# Shaping a helical minibinder against LicT

The target is the transcription antiterminator LicT, possibly a single domain of it: MTYHLVNAKSDVAQVQETIQITNLINGIIDIIQLQYSMQLDTSSFNYSRFISHLRILLVRFLRNKHRDEAPLDPAMLGFMKIKYSKAYETADRIAIYLQAKMNWTLDTDDKFYLVLHIWRVTSRQEN

The starting binder has 83 residues: DDDEELEAEEEELEDLIEVIKEFIEELEQEIRRFPDDDDKARELKDGLRSLKRHLRRTKSALEDVRRRRRRHRRRRRRRRRSD

This is the structural model for those sequences.
Amino acid sequence: MTYHLVNAKSDVAQVQETIQITNLINGIIDIIQLQYSMQLDTSSFNYSRFISHLRILLVRFLRNKHRDEAPLDPAMLGFMKIKYSKAYETADRIAIYLQAKMNWTLDTDDKFYLVLHIWRVTSRQEN
Amino acid sequence: DDDEELEAEEEELEDLIEVIKEFIEELEQEIRRFPDDDDKARELKDGLRSLKRHLRRTKSALEDVRRRRRRHRRRRRRRRRSD
């Protein structure tokens, strides 16, 4: 009985983590689709790469891992705020969503790559 | 299983390199739209240098993942021969 209860808890924890990541990704996609008033092409190469990026980002936060790299110069984020303003605003809404749901704080690099991926998936499905 | 994780990390780093390269091209074109002595152009050039540094670090991380994958494959082959 004890081994069965422990295994059931372990399986439930793994399912709960998978469900949590899936729900967060769905929430992020919903934010993008609402902001752009569009349906993303889930069969596109850029969409698949964006999903892969999101999974890595979210798993990093769940496992409380930090990047060892020096942060990107904030000036680059300022340029993106001007040039890619809609993608930047969308990334800000995603950051607020993750802060509210999980108490996670995206750093400059996280936001930079998120802005680029949002721009790529919303402006072009493939070049 | 560990190789699958390394493969996914390798693919992610390859995609990040491509995204960074695309953005570098955008910055280079934007810089050309301003006079050389413009404060905006100077600011963009500073950002470009930082982004090229990031590109080098990302390429280095990709090589590290590729090295780790080669070590992992060699260890698996040696274990199979020993058995």

The site combines the target's hydrophobic Met76, Phe79, Met80, Phe112, Tyr113 and Leu116 with basic residues such as Arg49, Lys83 and Arg120. Two binder helices face it. All structures are computed, and every verdict on binding comes from a predicted interface rather than a measurement. Each trial makes swaps in the running best binder and is judged against it.

## The first helix and the target's polar edge

Q: What follows from aspartate 15 to asparagine and valine 19 to isoleucine?

A: The modelled interface improves, and this becomes the running best. Ile19 adds target His117 to valine's contacts with Leu116 and Arg120. Asn15 gives up a salt bridge to target Arg120, but binder Glu22 forms one instead, while Glu18 pairs with target Arg49. Fuller packing and rearranged charge pairs may both contribute.

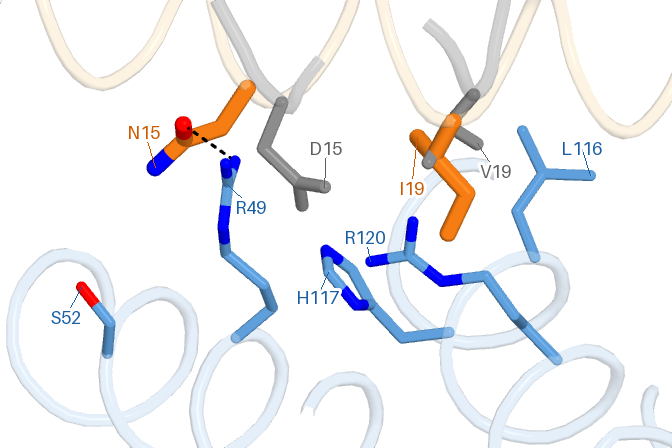
Asn15 and Ile19 (orange) replace the old side chains (gray) near target Arg49, Leu116, His117 and Arg120 (blue). Each close-up shows one of several predicted models, with close polar atoms joined by dashes; the description keeps to bonds found in a majority of the models.

Q: How do glutamate 12 to serine and arginine 53 to tyrosine fare?

A: The pair is predicted to be damaging and is dropped. Glu12 hydrogen-bonds to target His53 and lies against Ile56, whereas the short serine hardly reaches either. Tyr53 also forfeits the binder's salt bridge to target Asp73. Either loss could matter.

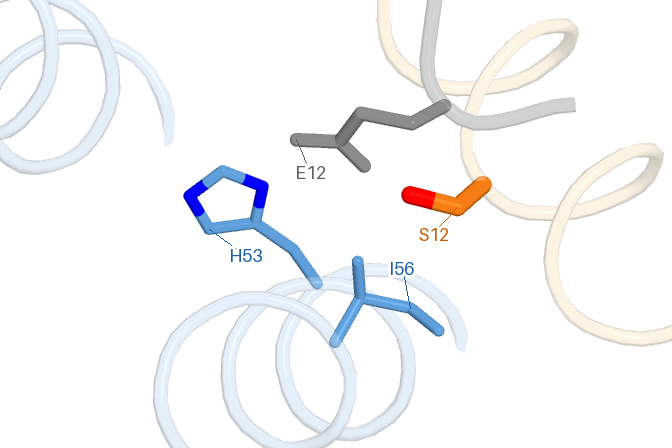
Glutamate 12 to serine, with target His53 and Ile56.

Q: What about phenylalanine 23 to leucine with glutamate 30 to tyrosine?

A: The modelled interface deteriorates sharply, so neither is kept. Beforehand, Phe23 rests against target Met80, Tyr84, Leu116 and Trp119, and Glu30 pairs with target Lys83. The variant cannot be placed reliably, leaving the cause uncertain.

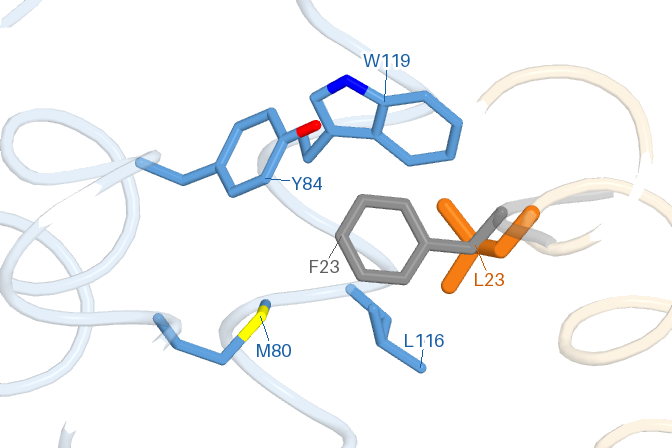
Phenylalanine 23 to leucine, overlaid on the earlier pose, with target Met80, Tyr84, Leu116 and Trp119.

Q: What do glutamate 12 to lysine and arginine 68 to phenylalanine do?

A: They are predicted to be very harmful and are discarded. No dependable binding arrangement emerges. Binder Arg68 has no stable partner to lose here, so suspicion falls on the charge reversal beside target His53, in a region rich in basic residues.

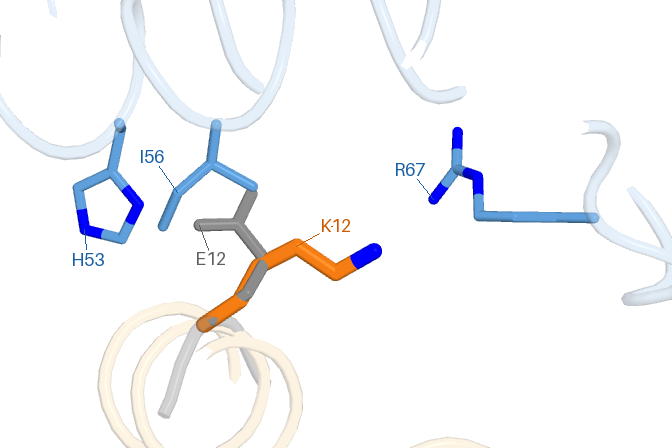
Glutamate 12 to lysine, with target His53, Ile56 and Arg67.

## Around the target's Phe79 and Tyr113

Q: What comes of glutamate 9 to asparagine and glutamate 43 to phenylalanine?

A: The pair is predicted to be advantageous and joins the running best. Neither glutamate holds a lasting contact, nor does Asn9. Phe43, however, settles against target Phe79 and Ile82. Covering that greasy surface with a ring is the likelier source of the gain.

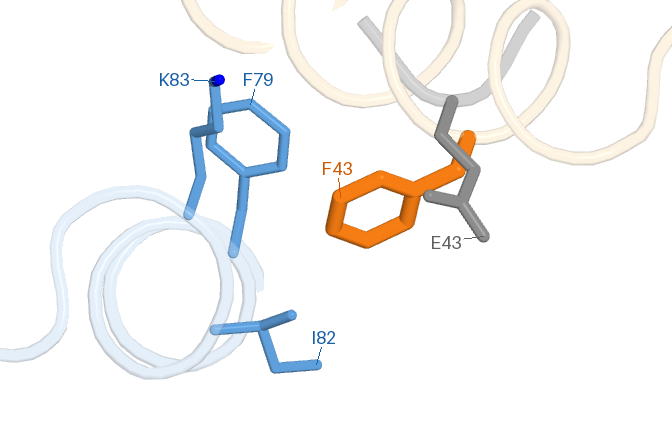
Glutamate 43 to phenylalanine, with target Phe79, Ile82 and Lys83.

Q: How does the design respond to glutamate 30 to methionine and arginine 68 to tyrosine?

A: The modelled interface deteriorates greatly, and the running best stands. Met30 touches target Phe79 and Lys83 but cannot form a salt bridge. Tyr68 loses the bridge that binder Arg68 now makes to target Asp68, and the binder moves. Added hydrophobic contact apparently cannot repay these losses.

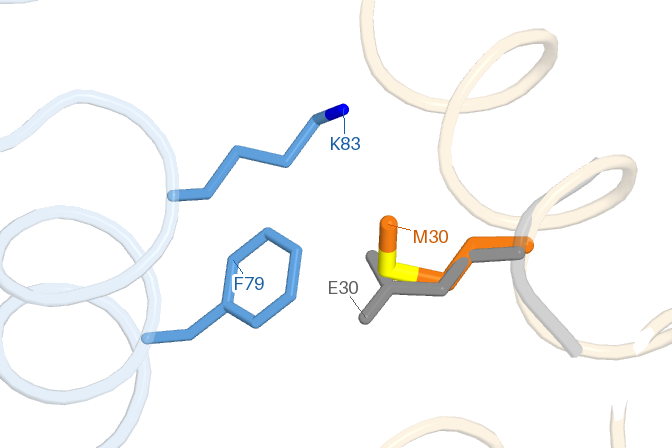
Glutamate 30 to methionine, with the old binder overlaid on the new pose, near target Phe79 and Lys83.

Q: What happens with asparagine 15 to glutamine, leucine 16 to tryptophan and phenylalanine 23 to tryptophan?

A: The set is predicted to be severely damaging and is abandoned. In the running best, Asn15 hydrogen-bonds to target Arg49 and Arg120, Leu16 meets Tyr113, and Phe23 occupies its hydrophobic patch. All the replacements are larger, so crowding is plausible, but there is no trustworthy model to confirm it.

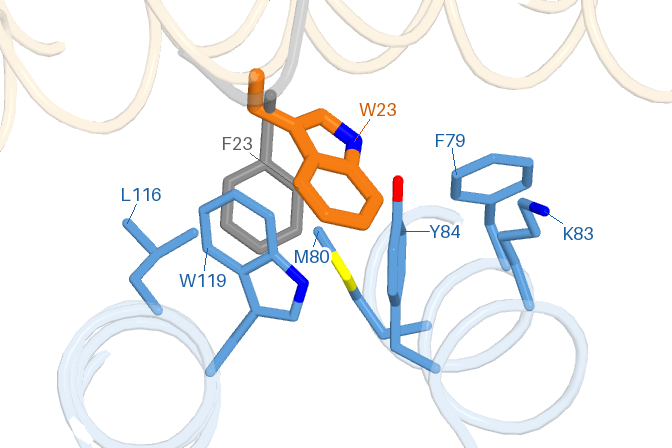
Phenylalanine 23 to tryptophan, overlaid on the earlier pose, with target residues including Met80, Tyr84, Leu116 and Trp119.

Q: Where do leucine 16 to phenylalanine and histidine 54 to arginine lead?

A: The modelled interface deteriorates, and both are left behind. Phe16 keeps the contact with target Tyr113. Arg54 gains salt bridges to target Glu69 and Asp109, but abandons histidine's contacts with Met76 and Phe112 as the binder repositions. Exposed charge pairs may be a poor trade for that snug fit.

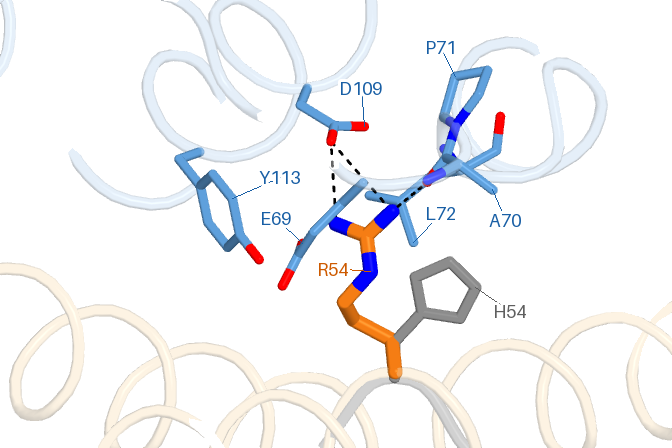
Histidine 54 to arginine, with the old binder overlaid on the new pose, near target Glu69, Leu72 and Asp109.

## The target's Met80 patch and its charged surroundings

Q: What is the effect of glutamate 12 to aspartate and leucine 27 to threonine?

A: They are predicted to be tolerated, with no clear gain, so the running best stays. Glu12 by now only grazes the target, while Asp12 pairs with target Arg60. Thr27 loosens leucine's contact with target Phe79. A gain and a loss may cancel.

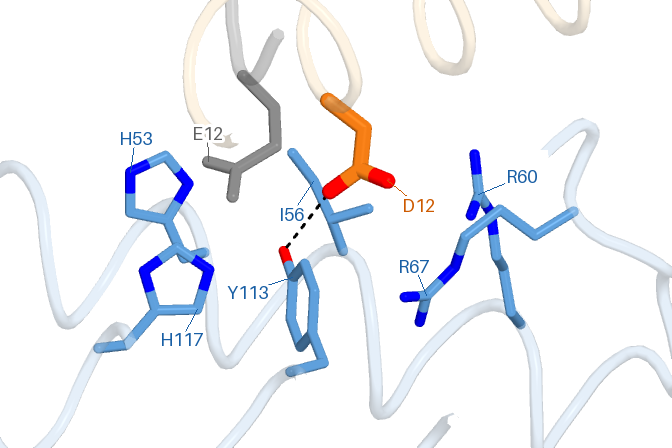
Glutamate 12 to aspartate, with target residues including His53, Ile56 and Arg60.

Q: How do glutamate 5 to aspartate and glycine 47 to phenylalanine turn out?

A: The modelled interface improves, and both carry forward. Asp5 preserves the salt bridge to target Lys65. Gly47 scarcely meets target Phe79, whereas Phe47 spreads across Met76, Phe79 and Met80. Filling the space that glycine leaves empty probably explains the benefit.

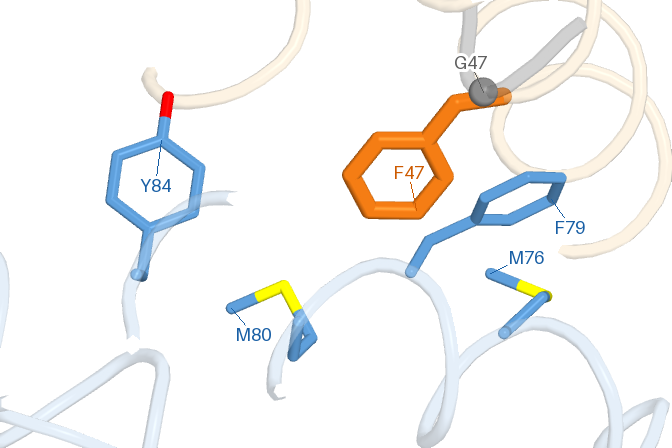
Glycine 47 to phenylalanine, with target Met76, Phe79, Met80 and Tyr84.

Q: What results from phenylalanine 23 to glutamine and glutamate 30 to glutamine?

A: The pair is predicted to be highly harmful and is set aside. Gln23 hydrogen-bonds to target Tyr84 and still meets Leu116 and Trp119, but loses Met80. Gln30 reduces the salt bridge with target Lys83 to a hydrogen bond. An amide in greasy surroundings, the lost charge, or both could be responsible.

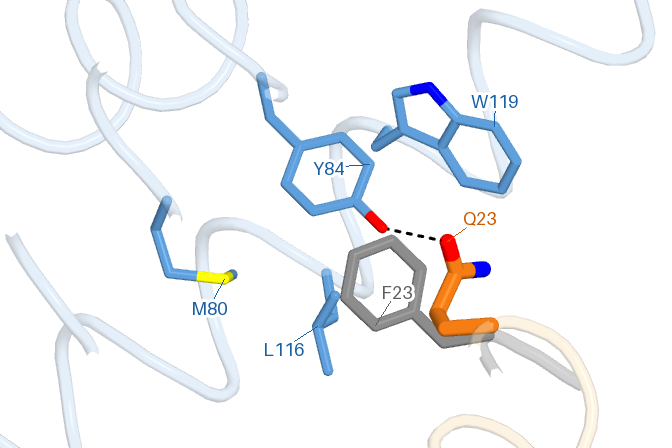
Phenylalanine 23 to glutamine, with target Met80, Tyr84, Leu116 and Trp119.

Q: What about glutamate 18 to aspartate with leucine 27 to alanine?

A: The modelled interface deteriorates steeply, and the running best is unchanged. Asp18 loses glutamate's salt bridge to target Arg49 and its contact with Phe45. Ala27 no longer reaches target Tyr84. This trial cannot separate the two shortenings.

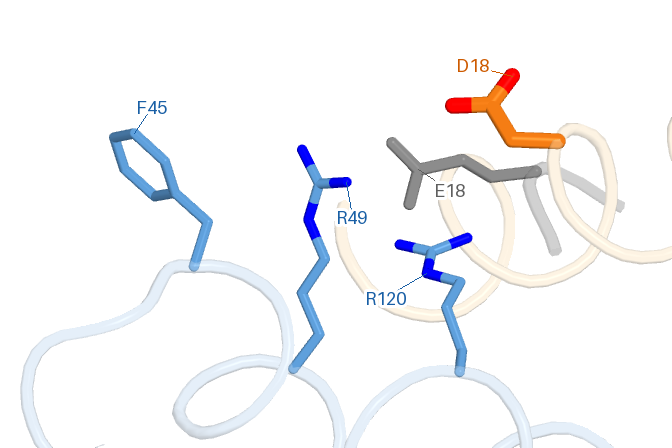
Glutamate 18 to aspartate, with target Phe45, Arg49 and Arg120.

Q: What follows from leucine 16 to asparagine, glutamate 18 to aspartate and phenylalanine 23 to alanine?

A: The set is predicted to be helpful and becomes the running best. Asn16 stays against target Tyr113, Asp18 disengages, and Ala23 only brushes phenylalanine's former patch. Meanwhile, binder Glu12 gains salt bridges to target Arg60 and Arg67.

The local contacts do not explain the gain. Perhaps a tiny side chain lets the helix reseat now that binder Phe47 covers target Met80. Asp18's presence here also suggests that Ala27 was the costlier swap in the previous trial.

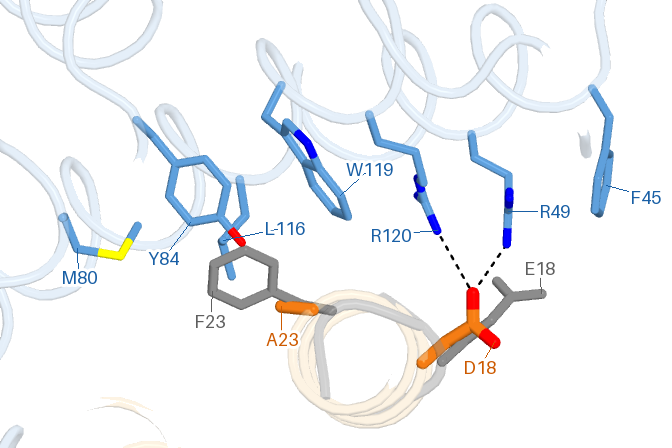
Phenylalanine 23 to alanine and glutamate 18 to aspartate, with target residues including Arg49, Met80, Tyr84 and Trp119.

## Beside the target's Ile56, Phe79 and Phe112

Q: What do alanine 8 to leucine and aspartate 46 to alanine change?

A: They are predicted to be harmless but no better, and are not adopted. Leu8 makes a new contact with target Ile56, and Ala46 touches target Phe79 as aspartate does. An extra peripheral contact seems to add little.

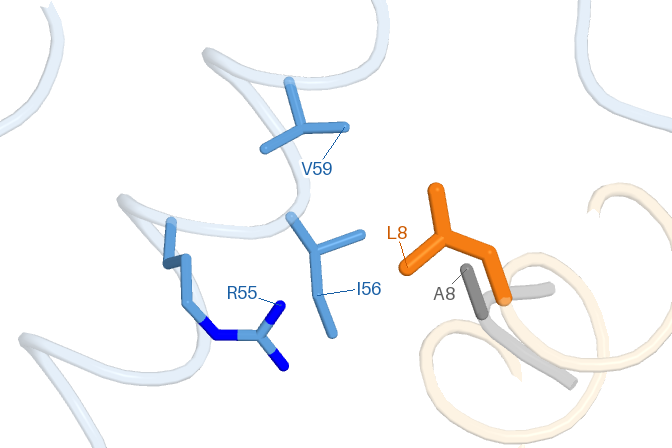
Alanine 8 to leucine, with target Arg55, Ile56 and Val59.

Q: How do leucine 27 to phenylalanine and phenylalanine 47 to tyrosine fare?

A: The modelled interface deteriorates, so both are dropped. Phe27 extends from target Lys83 onto Phe79, Met80 and Tyr84. Tyr47 keeps target Met76 and Phe79 but trades Met80, Lys83 and Tyr84 for Ala75. The rings may compete for space, or the hydroxyl may suit this patch poorly.

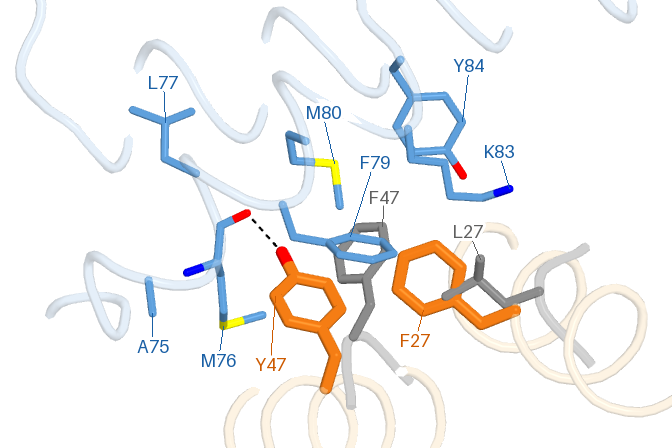
Phenylalanine 47 to tyrosine and leucine 27 to phenylalanine, with target residues including Met76, Phe79, Met80 and Tyr84.

Q: What comes of isoleucine 20 to leucine and lysine 52 to isoleucine?

A: The modelled interface holds level, and the running best remains. Leu20 meets target Phe112 and Tyr113 just as isoleucine does, consistent with their similar size and chemistry. Binder position 52 has no lasting partner either way.

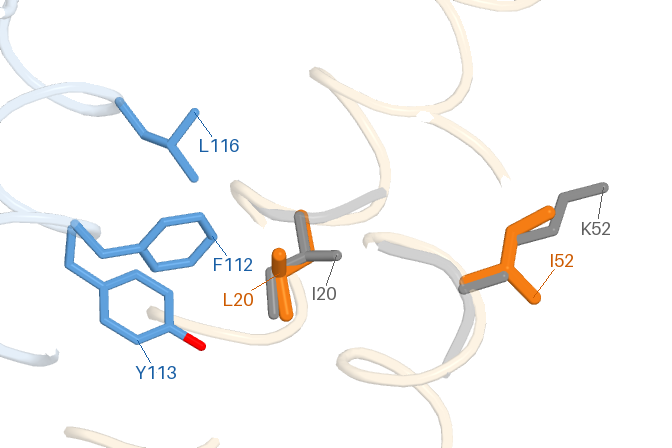
Isoleucine 20 to leucine and lysine 52 to isoleucine, with target Phe112, Tyr113 and Leu116.

Q: What happens with alanine 8 to leucine, isoleucine 20 to leucine and alanine 61 to valine?

A: The set is predicted to be tolerated without benefit and is not kept. Leu20 retains its aromatic partners, Leu8 skims target Ile56, and Val61 newly meets target Asp68, Glu69 and Ala70. That acidic loop probably offers valine little hydrophobic reward.

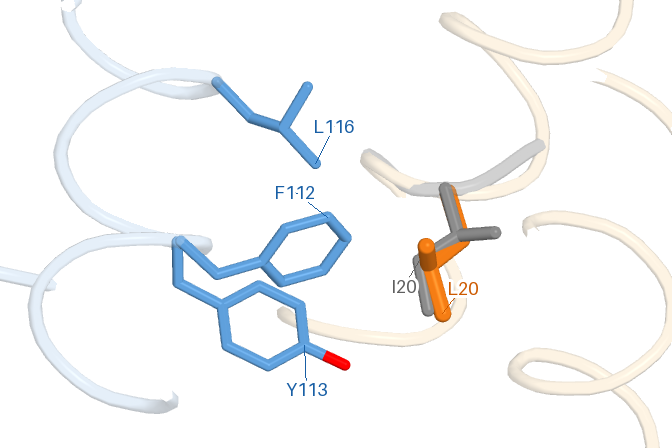
Isoleucine 20 to leucine, with target Phe112, Tyr113 and Leu116.

## What the target wants

The overall best, predicted to be far better than the start, comes from the trial that introduces Ala23: DDDEDLEANEEELENNIDIIKEAIEELEQEIRRFPDDDDKARFLKDFLRSLKRHLRRTKSALEDVRRRRRRHRRRRRRRRRSD

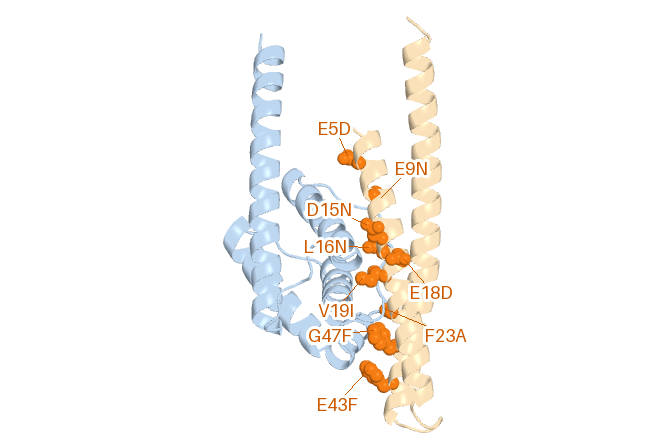
The final complex shows the target in pale blue, the binder in pale orange and side chains changed from the start as orange spheres.

The predictions favor a hydrophobic center. Binder Phe43 and Phe47 cover the target's Phe79 region, Ile19 meets Leu116, isoleucine or leucine at 20 meets Phe112 and Tyr113, and His54 fits against Met76 and Phe112. Leucine suits binder position 27. Alanine serves at 23 alongside Phe47, Asn16 and Asp18.

Around this center, they favor complementary charges: acids at binder positions 5, 12, 22 and 30 for target Lys65, Arg60, Arg120 and Lys83, and arginines at 53 and 68 for target Asp73 and Asp68.

They argue against removing the acid at binder position 12 or 30, large rings at 16, leucine, tryptophan or glutamine at 23, alanine at 27, arginine at 54, and Phe27 combined with Tyr47. Because the swaps come in groups, each single-position preference remains an inference.